# A nanobody against the bacterial UPF0102 protein FDZ69_08450

The nanobody covered a helical face of the bacterial UPF0102 protein FDZ69_08450, together with neighbouring strand and loop residues. This surface presented an arginine, a glutamine and a tryptophan among aliphatic side chains.

Target sequence: MTEARLSLGRLGEDLAVRHLEQRGFTILARNHRTPVGELDIVARDRSHLLFIEVKTRRSTAFGVPAEAVGARKQRQIVRAAQWYLASRRFPDLQPRFDVIAVIAGRGEPAVTHIANAFGL

Starting nanobody: QVQLQESGGGLVEAGGSLRLSCLGSGLISSLDGMGWFRQAPGKEREFVASIYFDDGAKNYADSVKGRFTISRDNAKNTVYLQMSSLKPEDTAVYYCAGMSRRLRFVWGQGTQVTVSS

Structure prediction before any mutation:
Amino acid sequence: MTEARLSLGRLGEDLAVRHLEQRGFTILARNHRTPVGELDIVARDRSHLLFIEVKTRRSTAFGVPAEAVGARKQRQIVRAAQWYLASRRFPDLQPRFDVIAVIAGRGEPAVTHIANAFGL
Amino acid sequence: QVQLQESGGGLVEAGGSLRLSCLGSGLISSLDGMGWFRQAPGKEREFVASIYFDDGAKNYADSVKGRFTISRDNAKNTVYLQMSSLKPEDTAVYYCAGMSRRLRFVWGQGTQVTVSS
């Protein structure tokens, strides 16, 4: 069970990265650790610096939007982004916080990209 | 228009203790937290400790865990770094940092800590 959940999380992140690359985003970091938390994916395009939380589950049931990120987790992600930027400068990029929700059921995985899922 | 002023640096023998202070003034409400970084000659500035104001969360670099303690005055304008069991490797300029809501750090001017063997 624990190994299966770790594999699911890795699958979800790999699918999220593929989704981003197919749409022309450049991946800057994966699983970036900071003293205050981890950033799943950092990516950019011409105008935005993206901090992306990946949520993966096997769908069988409901109803709870896969994209929901609780207030505590949102705060953790914002803090980790501050840390990422403490030693890095992207003067032409606007920071943005996205969620990529992955439902990895029996068939082809469903990938939903929610831009601007939450703000500062 | 946040201004940070460090104090409390100096010369101390190995094994000794020192307490640094960082006084914030101006638009303090724009900060989510404060912390300490340090820079030894010829090295990059490195993280030491941080404290977030809303939940009191504290974080430390592995190299200082168990020896340094960050704390906040209840008046909310001063953050302290209590350093104990000091080693020559702790010699550096220590900078106070303010963590802005706009994903930027605000820096103080630094205070020298020198640990003699």
């Amino acid at each position: 069970m624990t190994e299966a959940r770790l594999s699911l999380g890795r699958l979800g992140e790999d699918l999220a990265v593929r989704h981003l690359e197919q749409r022309g985003f450049t991946i800057l970091a994966r699983n970036h650790r900071t003293p205050v938390g981890e950033l799943d994916i950092v990516a950019r395009d011409r105008s935005h610096l993206l901090f992306i939380e990946v949520k993966t589950r096997r769908s069988t049931a409901f109803g709870v939007p896969a994209e929901a990120v609780g207030a505590r987790k949102q705060r953790q992600i914002v803090r980790a982004a501050q840390w990422y930027l403490a030693s890095r400068r992207f003067p032409d990029l606007q920071p943005r916080f996205d969620v990529i929700a992955v439902i990895a059921g029996r068939g082809e995985p469903a990938v939903t990209h929610i831009a601007n899922a939450f703000g500062l | 228009q946040v201004q940070l002023q460090e104090s409390g640096g100096g010369l101390v023998e190995a094994g000794g203790s020192l307490r640094l202070s960082c006084l914030g003034s101006g638009l303090i409400s724009s900060l989510d937290g404060m912390g300490w970084f340090r820079q030894a000659p010829g090295k990059e500035r490195e993280f030491v400790a941080s404290i977030y104001f809303d939940d009191g969360a504290k974080n430390y670099a592995d190299s200082v865990k168990g020896r340094f303690t960050i704390s906040r005055d209840n008046a909310k304008n001063t953050v302290y770094l209590q350093m104990s069991s000091l080693k020559p490797e702790d010699t550096a300029v220590y900078y106070c940092a303010g963590m802005s809501r706009r994903l930027r750090f605000v820096w103080g001017q630094g205070t020298q800590v020198t640990v003699s063997s």

All structures and binding effects described here were computed, and none was measured. Residues are numbered sequentially along each chain, not by an antibody scheme.

At the start, the binder's framework residues Phe37 and Phe47 and its CDR2 residues Ser50 and Tyr52 surrounded target Trp83. Asp54 and Asp55 of CDR2 formed salt bridges with target Arg79, while CDR3 lay across target Gln82 and the hydrophobic patch beside it. Each round was built on the current lead and compared with it.

## CDR3 and CDR2 along the helix and its flanks

Round 1 introduced Arg101Glu + Phe105Trp in CDR3. Arg101 had only grazed target Gln82 and Leu120, whereas Phe105 had rested against target Gln82, Trp83 and Ala86. Predicted binding was greatly improved, and this variant became the current lead.

Trp105 kept those contacts and added a hydrogen bond to the backbone of target Gln82, a residue that binder Met99 and the Arg104 backbone now also engaged. Glu101 had no persistent partner. The indole, with a broader face than phenylalanine and an NH donor, was a plausible source of the gain, but the edits were not separated.

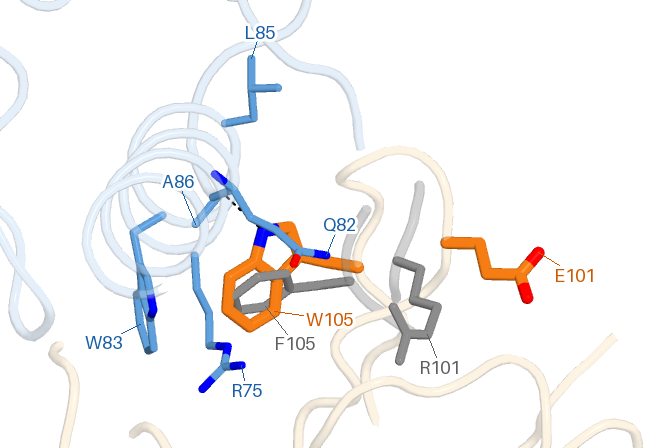
Arg101Glu + Phe105Trp near target Gln82, Trp83 and Ala86, with old side chains in gray, new ones in orange and target residues in blue. Throughout, dashed lines are the polar contacts of just the one model drawn; the discussion ignores those that don't recur across predictions.

Round 2 tried Asn59Met + Ser100Asn. In the current lead, CDR2's Asn59 touched target Val36, and CDR3's Ser100 made a backbone hydrogen bond to target Gln82. The pair sharply reduced predicted binding. Met59 reached target Pro35 as well as Val36, and Asn100 kept the backbone bond. Target Gln82 gained a hydrogen bond from binder Asp32 but lost its contacts with Met99 and Arg104, suggesting that CDR3 sat less well.

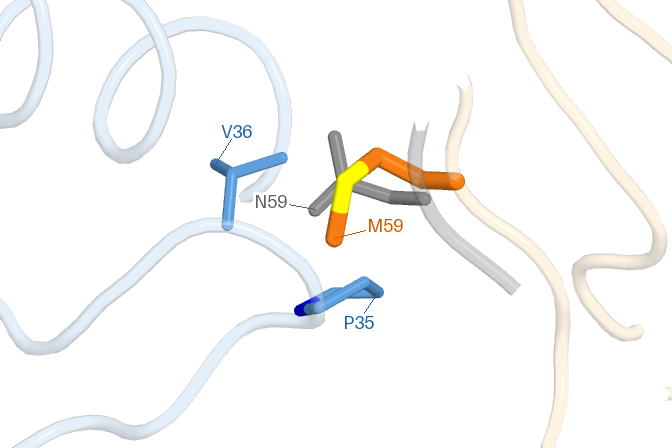
Asn59Met beside target Pro35 and Val36.

In round 3, Leu103Val shortened a CDR3 side chain that had nestled among target Gln82, Leu85, Pro95 and Leu120. Predicted binding was much reduced. Valine exchanged target Pro95 for Ala81 and Phe97, and the neighbouring contacts with Gln82 changed as in round 2. The shorter, beta-branched residue probably reached the patch only by shifting the loop.

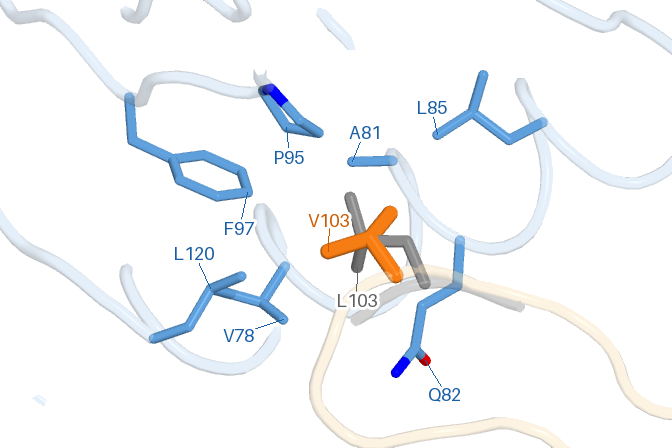
Leu103Val among target Ala81, Gln82, Leu85, Pro95, Phe97 and Leu120.

Leu103Pro, in round 4, replaced the same leucine in that patch. It strongly reduced predicted binding, and the nanobody could not be placed reliably on the target. Proline lacks leucine's reach and restricts the backbone, either of which could have unsettled CDR3.

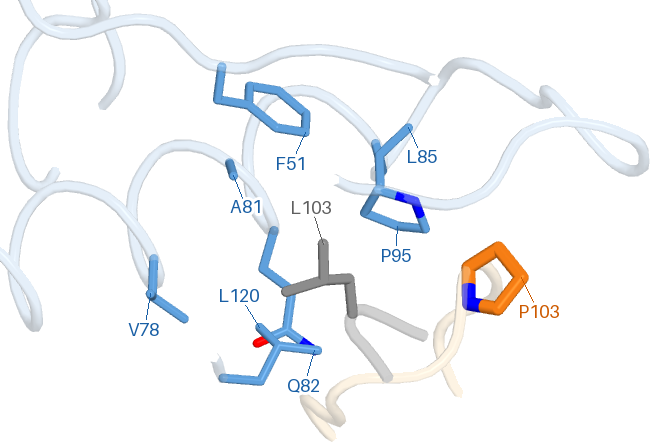
Leu103Pro laid onto the earlier design's pose, with target Gln82, Leu85, Pro95 and Leu120.

## Around target Trp83 and Gln82

Round 5 made Ser50Asn in CDR2, where serine lay against target Trp83. Predicted binding was essentially unchanged, so the current lead stood. Asparagine touched the same tryptophan, and its amide apparently found nothing further to do.

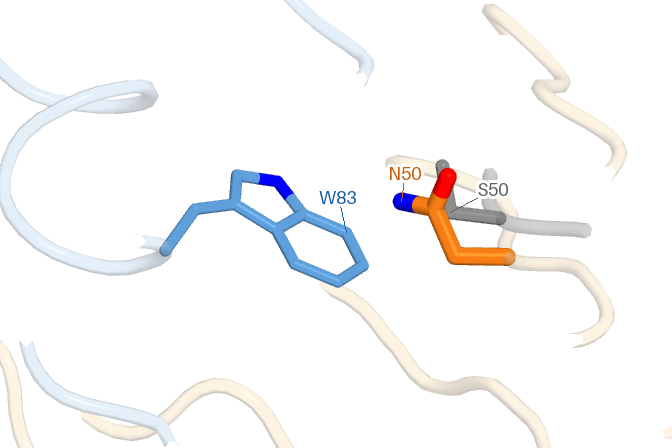
Ser50Asn next to target Trp83.

Round 6 brought Asp32Glu in CDR1. Although Asp32 had hydrogen-bonded to target Gln82 at the start, it had no stable partner in the current lead. The edit improved predicted binding and was carried forward. Glu32 merely brushed target Gln82, while binder Met99 gained contact with target Trp83. A small repacking may have helped, but the glutamate's own contacts did not explain the result.

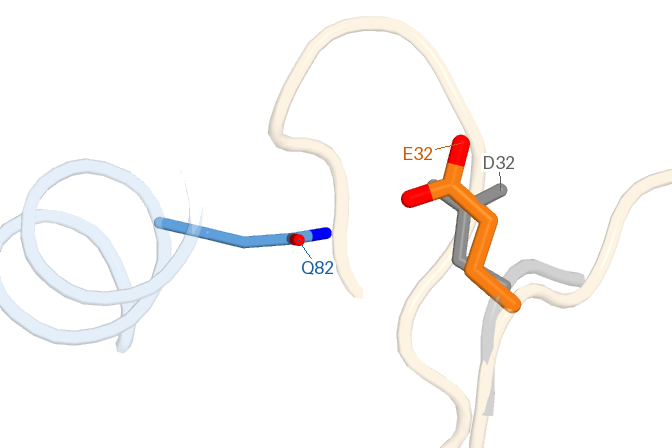
Asp32Glu near target Gln82.

## The surface under CDR3

Round 7 combined Leu103Tyr + Trp105Leu. Leucine had occupied the patch around target Leu85, and tryptophan had covered target Gln82, Trp83 and Ala86. Predicted binding was heavily reduced, and no dependable arrangement of the complex emerged. Tyrosine may have been too bulky for its site, leucine too small to replace the indole, or both.

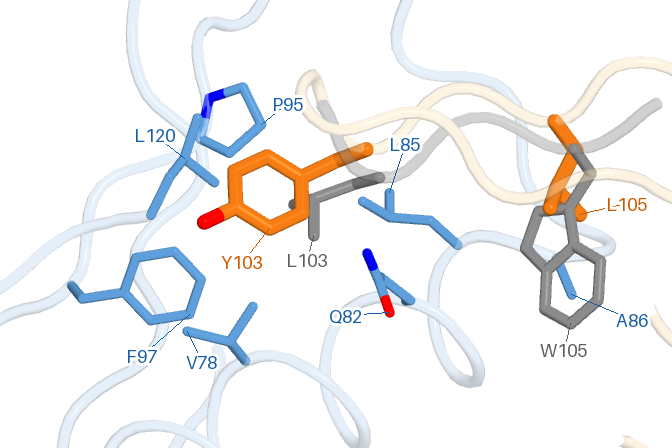
Leu103Tyr + Trp105Leu with target Gln82, Leu85, Ala86, Pro95 and Leu120.

Round 8 changed only the tryptophan that bonded to the target Gln82 backbone, through Trp105Tyr. The result was a large reduction in predicted binding, with the binding geometry left uncertain. Given that phenylalanine had also belonged to a poorer design, an aromatic ring alone seemed insufficient. The indole's shape and the placement of its donor probably mattered.

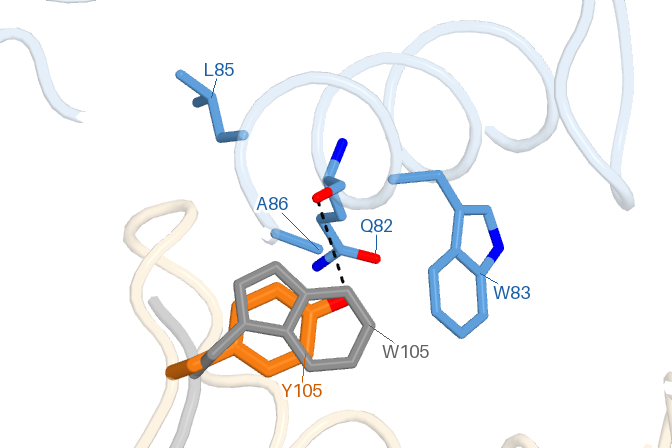
Trp105Tyr beside target Gln82, Trp83, Leu85 and Ala86.

In round 9, Arg102Asn altered a CDR3 residue that only skimmed target Leu120. Predicted binding stayed about level, and the edit was not kept. Asparagine made the same glancing contact, consistent with a side chain that contributed little to the interface.

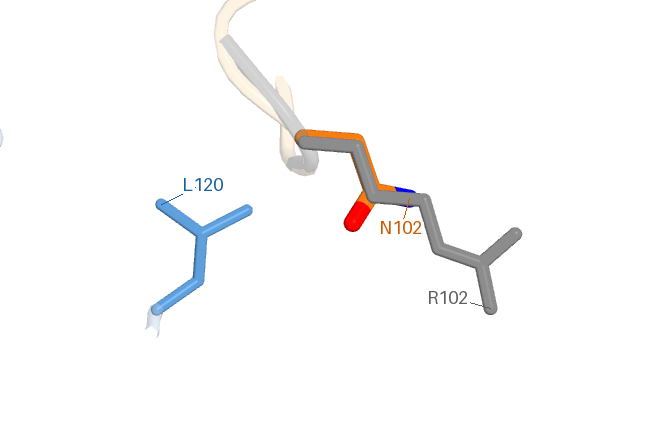
Arg102Asn near target Leu120.

## The loops facing target Arg79 and Gln82

Round 10 tested Tyr52His in CDR2. The tyrosine had leaned on target Val36 and Arg79 and hydrogen-bonded to Trp83. Predicted binding was markedly reduced. Histidine stayed against target Arg79 and hydrogen-bonded to it, but no longer engaged Val36 or Trp83, and binder Phe37 also lost Trp83. The smaller ring seemed unable to span the site.

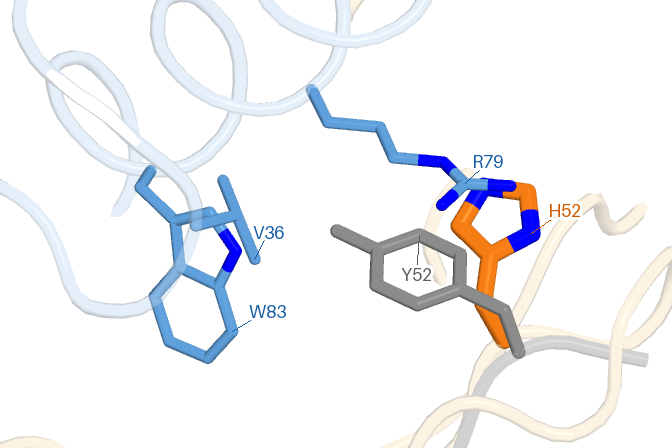
Tyr52His with target Val36, Arg79 and Trp83.

Tyr52Glu, in round 11, put a charge in place of that same bridging ring. Predicted binding was reduced, though less severely. Glu52 and Glu32 both formed salt bridges with target Arg79, while binder Asp54 and Asp55 lost theirs. The arginine had apparently just changed partners, leaving nothing to compensate for the tyrosine's contacts with target Val36 and Trp83.

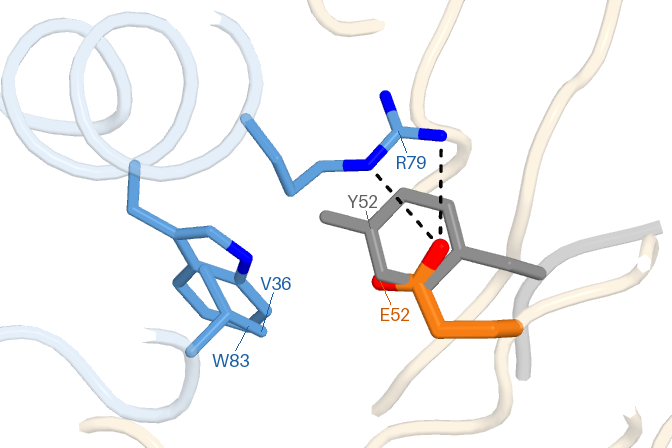
Tyr52Glu with target Val36, Arg79 and Trp83.

Round 12 made Glu101Arg + Arg104Gly in CDR3. Glu101 had lacked a regular partner, and Arg104 had bonded through its backbone to target Gln82. Together the edits reduced predicted binding. Gly104 kept that bond and Arg101 found no lasting contact, so the interface offered no explanation. Glycine's flexibility or the altered charges could have been responsible.

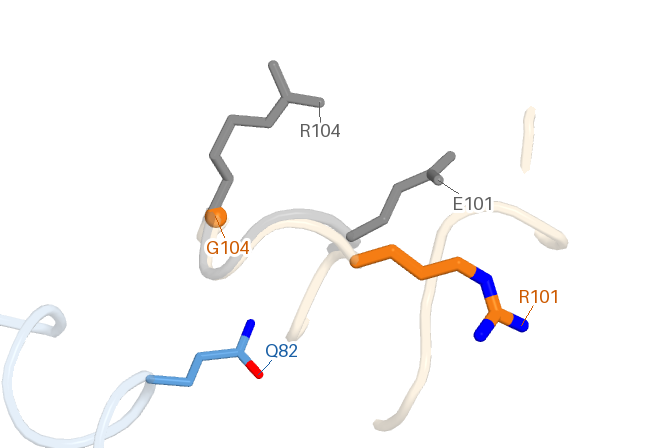
Glu101Arg + Arg104Gly near target Gln82.

In round 13, Ala57Ser added a hydroxyl to a CDR2 residue at the fringe of target Arg79. Predicted binding was improved, making this the current lead. Ser57 itself held no consistent contact, but target Arg79 gained a salt bridge with binder Glu32 and lost the one with Asp55. The benefit was probably indirect, perhaps through the conformation of CDR2.

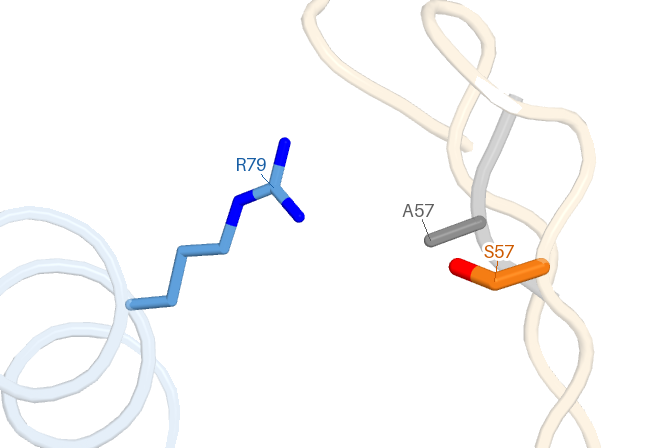
Ala57Ser near target Arg79.

Round 14 paired Glu32Asp + Met99Leu. Glutamate had been bridging to target Arg79, and methionine had lain against target Trp83. Predicted binding was greatly reduced. Both contacts disappeared, with Asp32 hydrogen-bonding to target Gln82 and Leu99 scarcely reaching that glutamine. Binder Tyr52 gained a bond to target Gln82 as Arg104 lost its own, and binder Asp55 returned to target Arg79. Shorter reach at either edited position could have caused the loss.

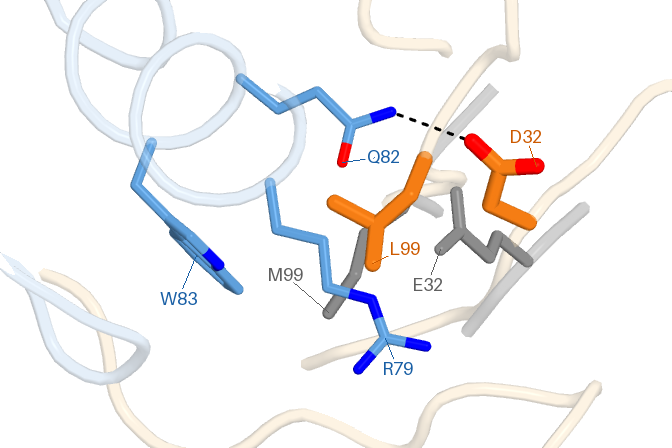
Glu32Asp + Met99Leu with target Arg79, Gln82 and Trp83.

## Between the target's Pro35 loop and the helix

Round 15 applied Asn59Lys + Ser100Thr. Asn59 by then touched target Pro35, and Ser100 still made its backbone bond to target Gln82. This combination reduced predicted binding. Both contacts survived and binder Met99 gained one with target Gln82, but the bridge from binder Glu32 to target Arg79 was lost. That loss may have mattered, though neither edit could be singled out.

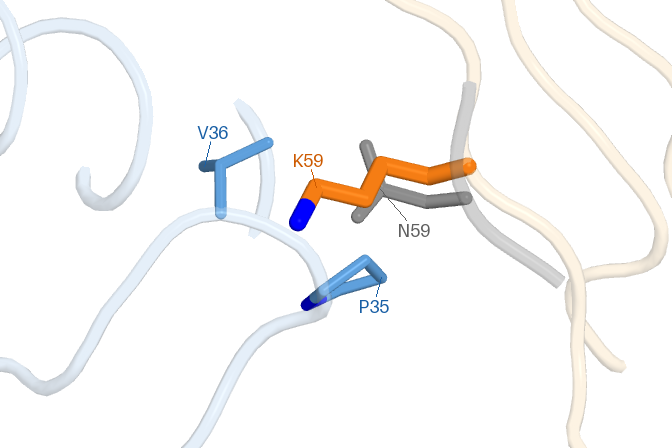
Asn59Lys beside target Pro35 and Val36.

In round 16, Tyr52Thr replaced the ring that linked target Val36, Arg79 and Trp83. Predicted binding was sharply reduced, and the modelled complex was too uncertain to read contacts from. Like histidine and glutamate, threonine presumably could not supply both a broad ring and a distant hydroxyl.

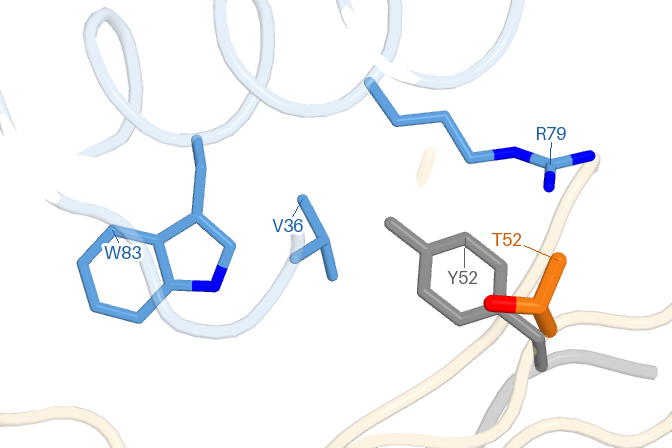
Tyr52Thr with target Val36, Arg79 and Trp83.

Round 17 made Asn59His at the binder's contact with target Pro35. Predicted binding was effectively unchanged, and asparagine stayed. Histidine also reached target Val36, so extra contact with this loop seemed to earn little. Its tolerance hinted that the Ser100 edits were the costly ones in rounds 2 and 15, although methionine and lysine need not behave like histidine.

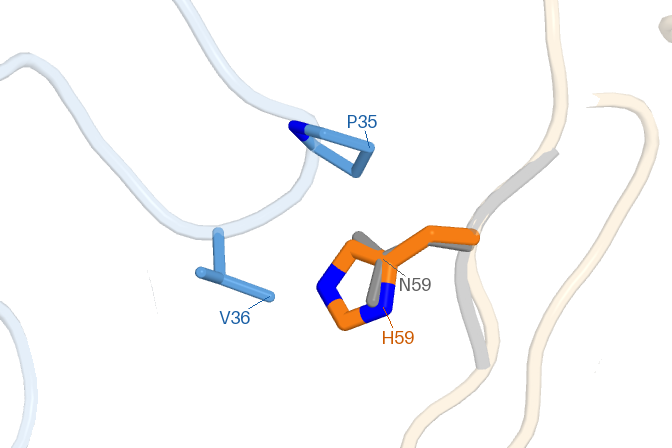
Asn59His beside target Pro35 and Val36.

## The whole interface

The best design came from round 13 and carried Asp32Glu + Ala57Ser + Arg101Glu + Phe105Trp. Its predicted binding was greatly improved over the start, and its interface was modelled with confidence.

Final nanobody: QVQLQESGGGLVEAGGSLRLSCLGSGLISSLEGMGWFRQAPGKEREFVASIYFDDGSKNYADSVKGRFTISRDNAKNTVYLQMSSLKPEDTAVYYCAGMSERLRWVWGQGTQVTVSS

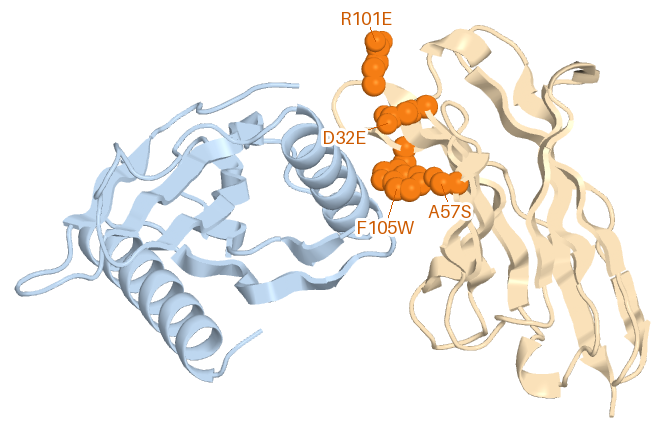
The final complex, with the target in pale blue, the binder in pale orange and side chains that differ from the start as orange spheres.

The predictions favored a binder that enclosed target Trp83 and Gln82. In CDR3, that meant tryptophan at 105 for packing and hydrogen bonding, leucine at 103 for the patch of target Leu85, Pro95 and Leu120, and backbone bonds from Ser100 and Arg104. In CDR2, it meant tyrosine at 52, with binder Phe37, Phe47, Ser50 and Met99 completing the wall around the target tryptophan. Target Arg79 was best served by the binder's acidic Glu32 and Asp54, with serine preferred at nearby position 57.

Binder positions 50, 59 and 102 each accepted a polar replacement without gain. The predictions disfavored valine or proline at 103, a smaller ring at 105, and trading Tyr52 for a smaller or charged residue, even one that added a bond to target Arg79. On the weaker evidence of paired edits, they also argued against enlarging Ser100, putting leucine at 99 or introducing glycine at 104.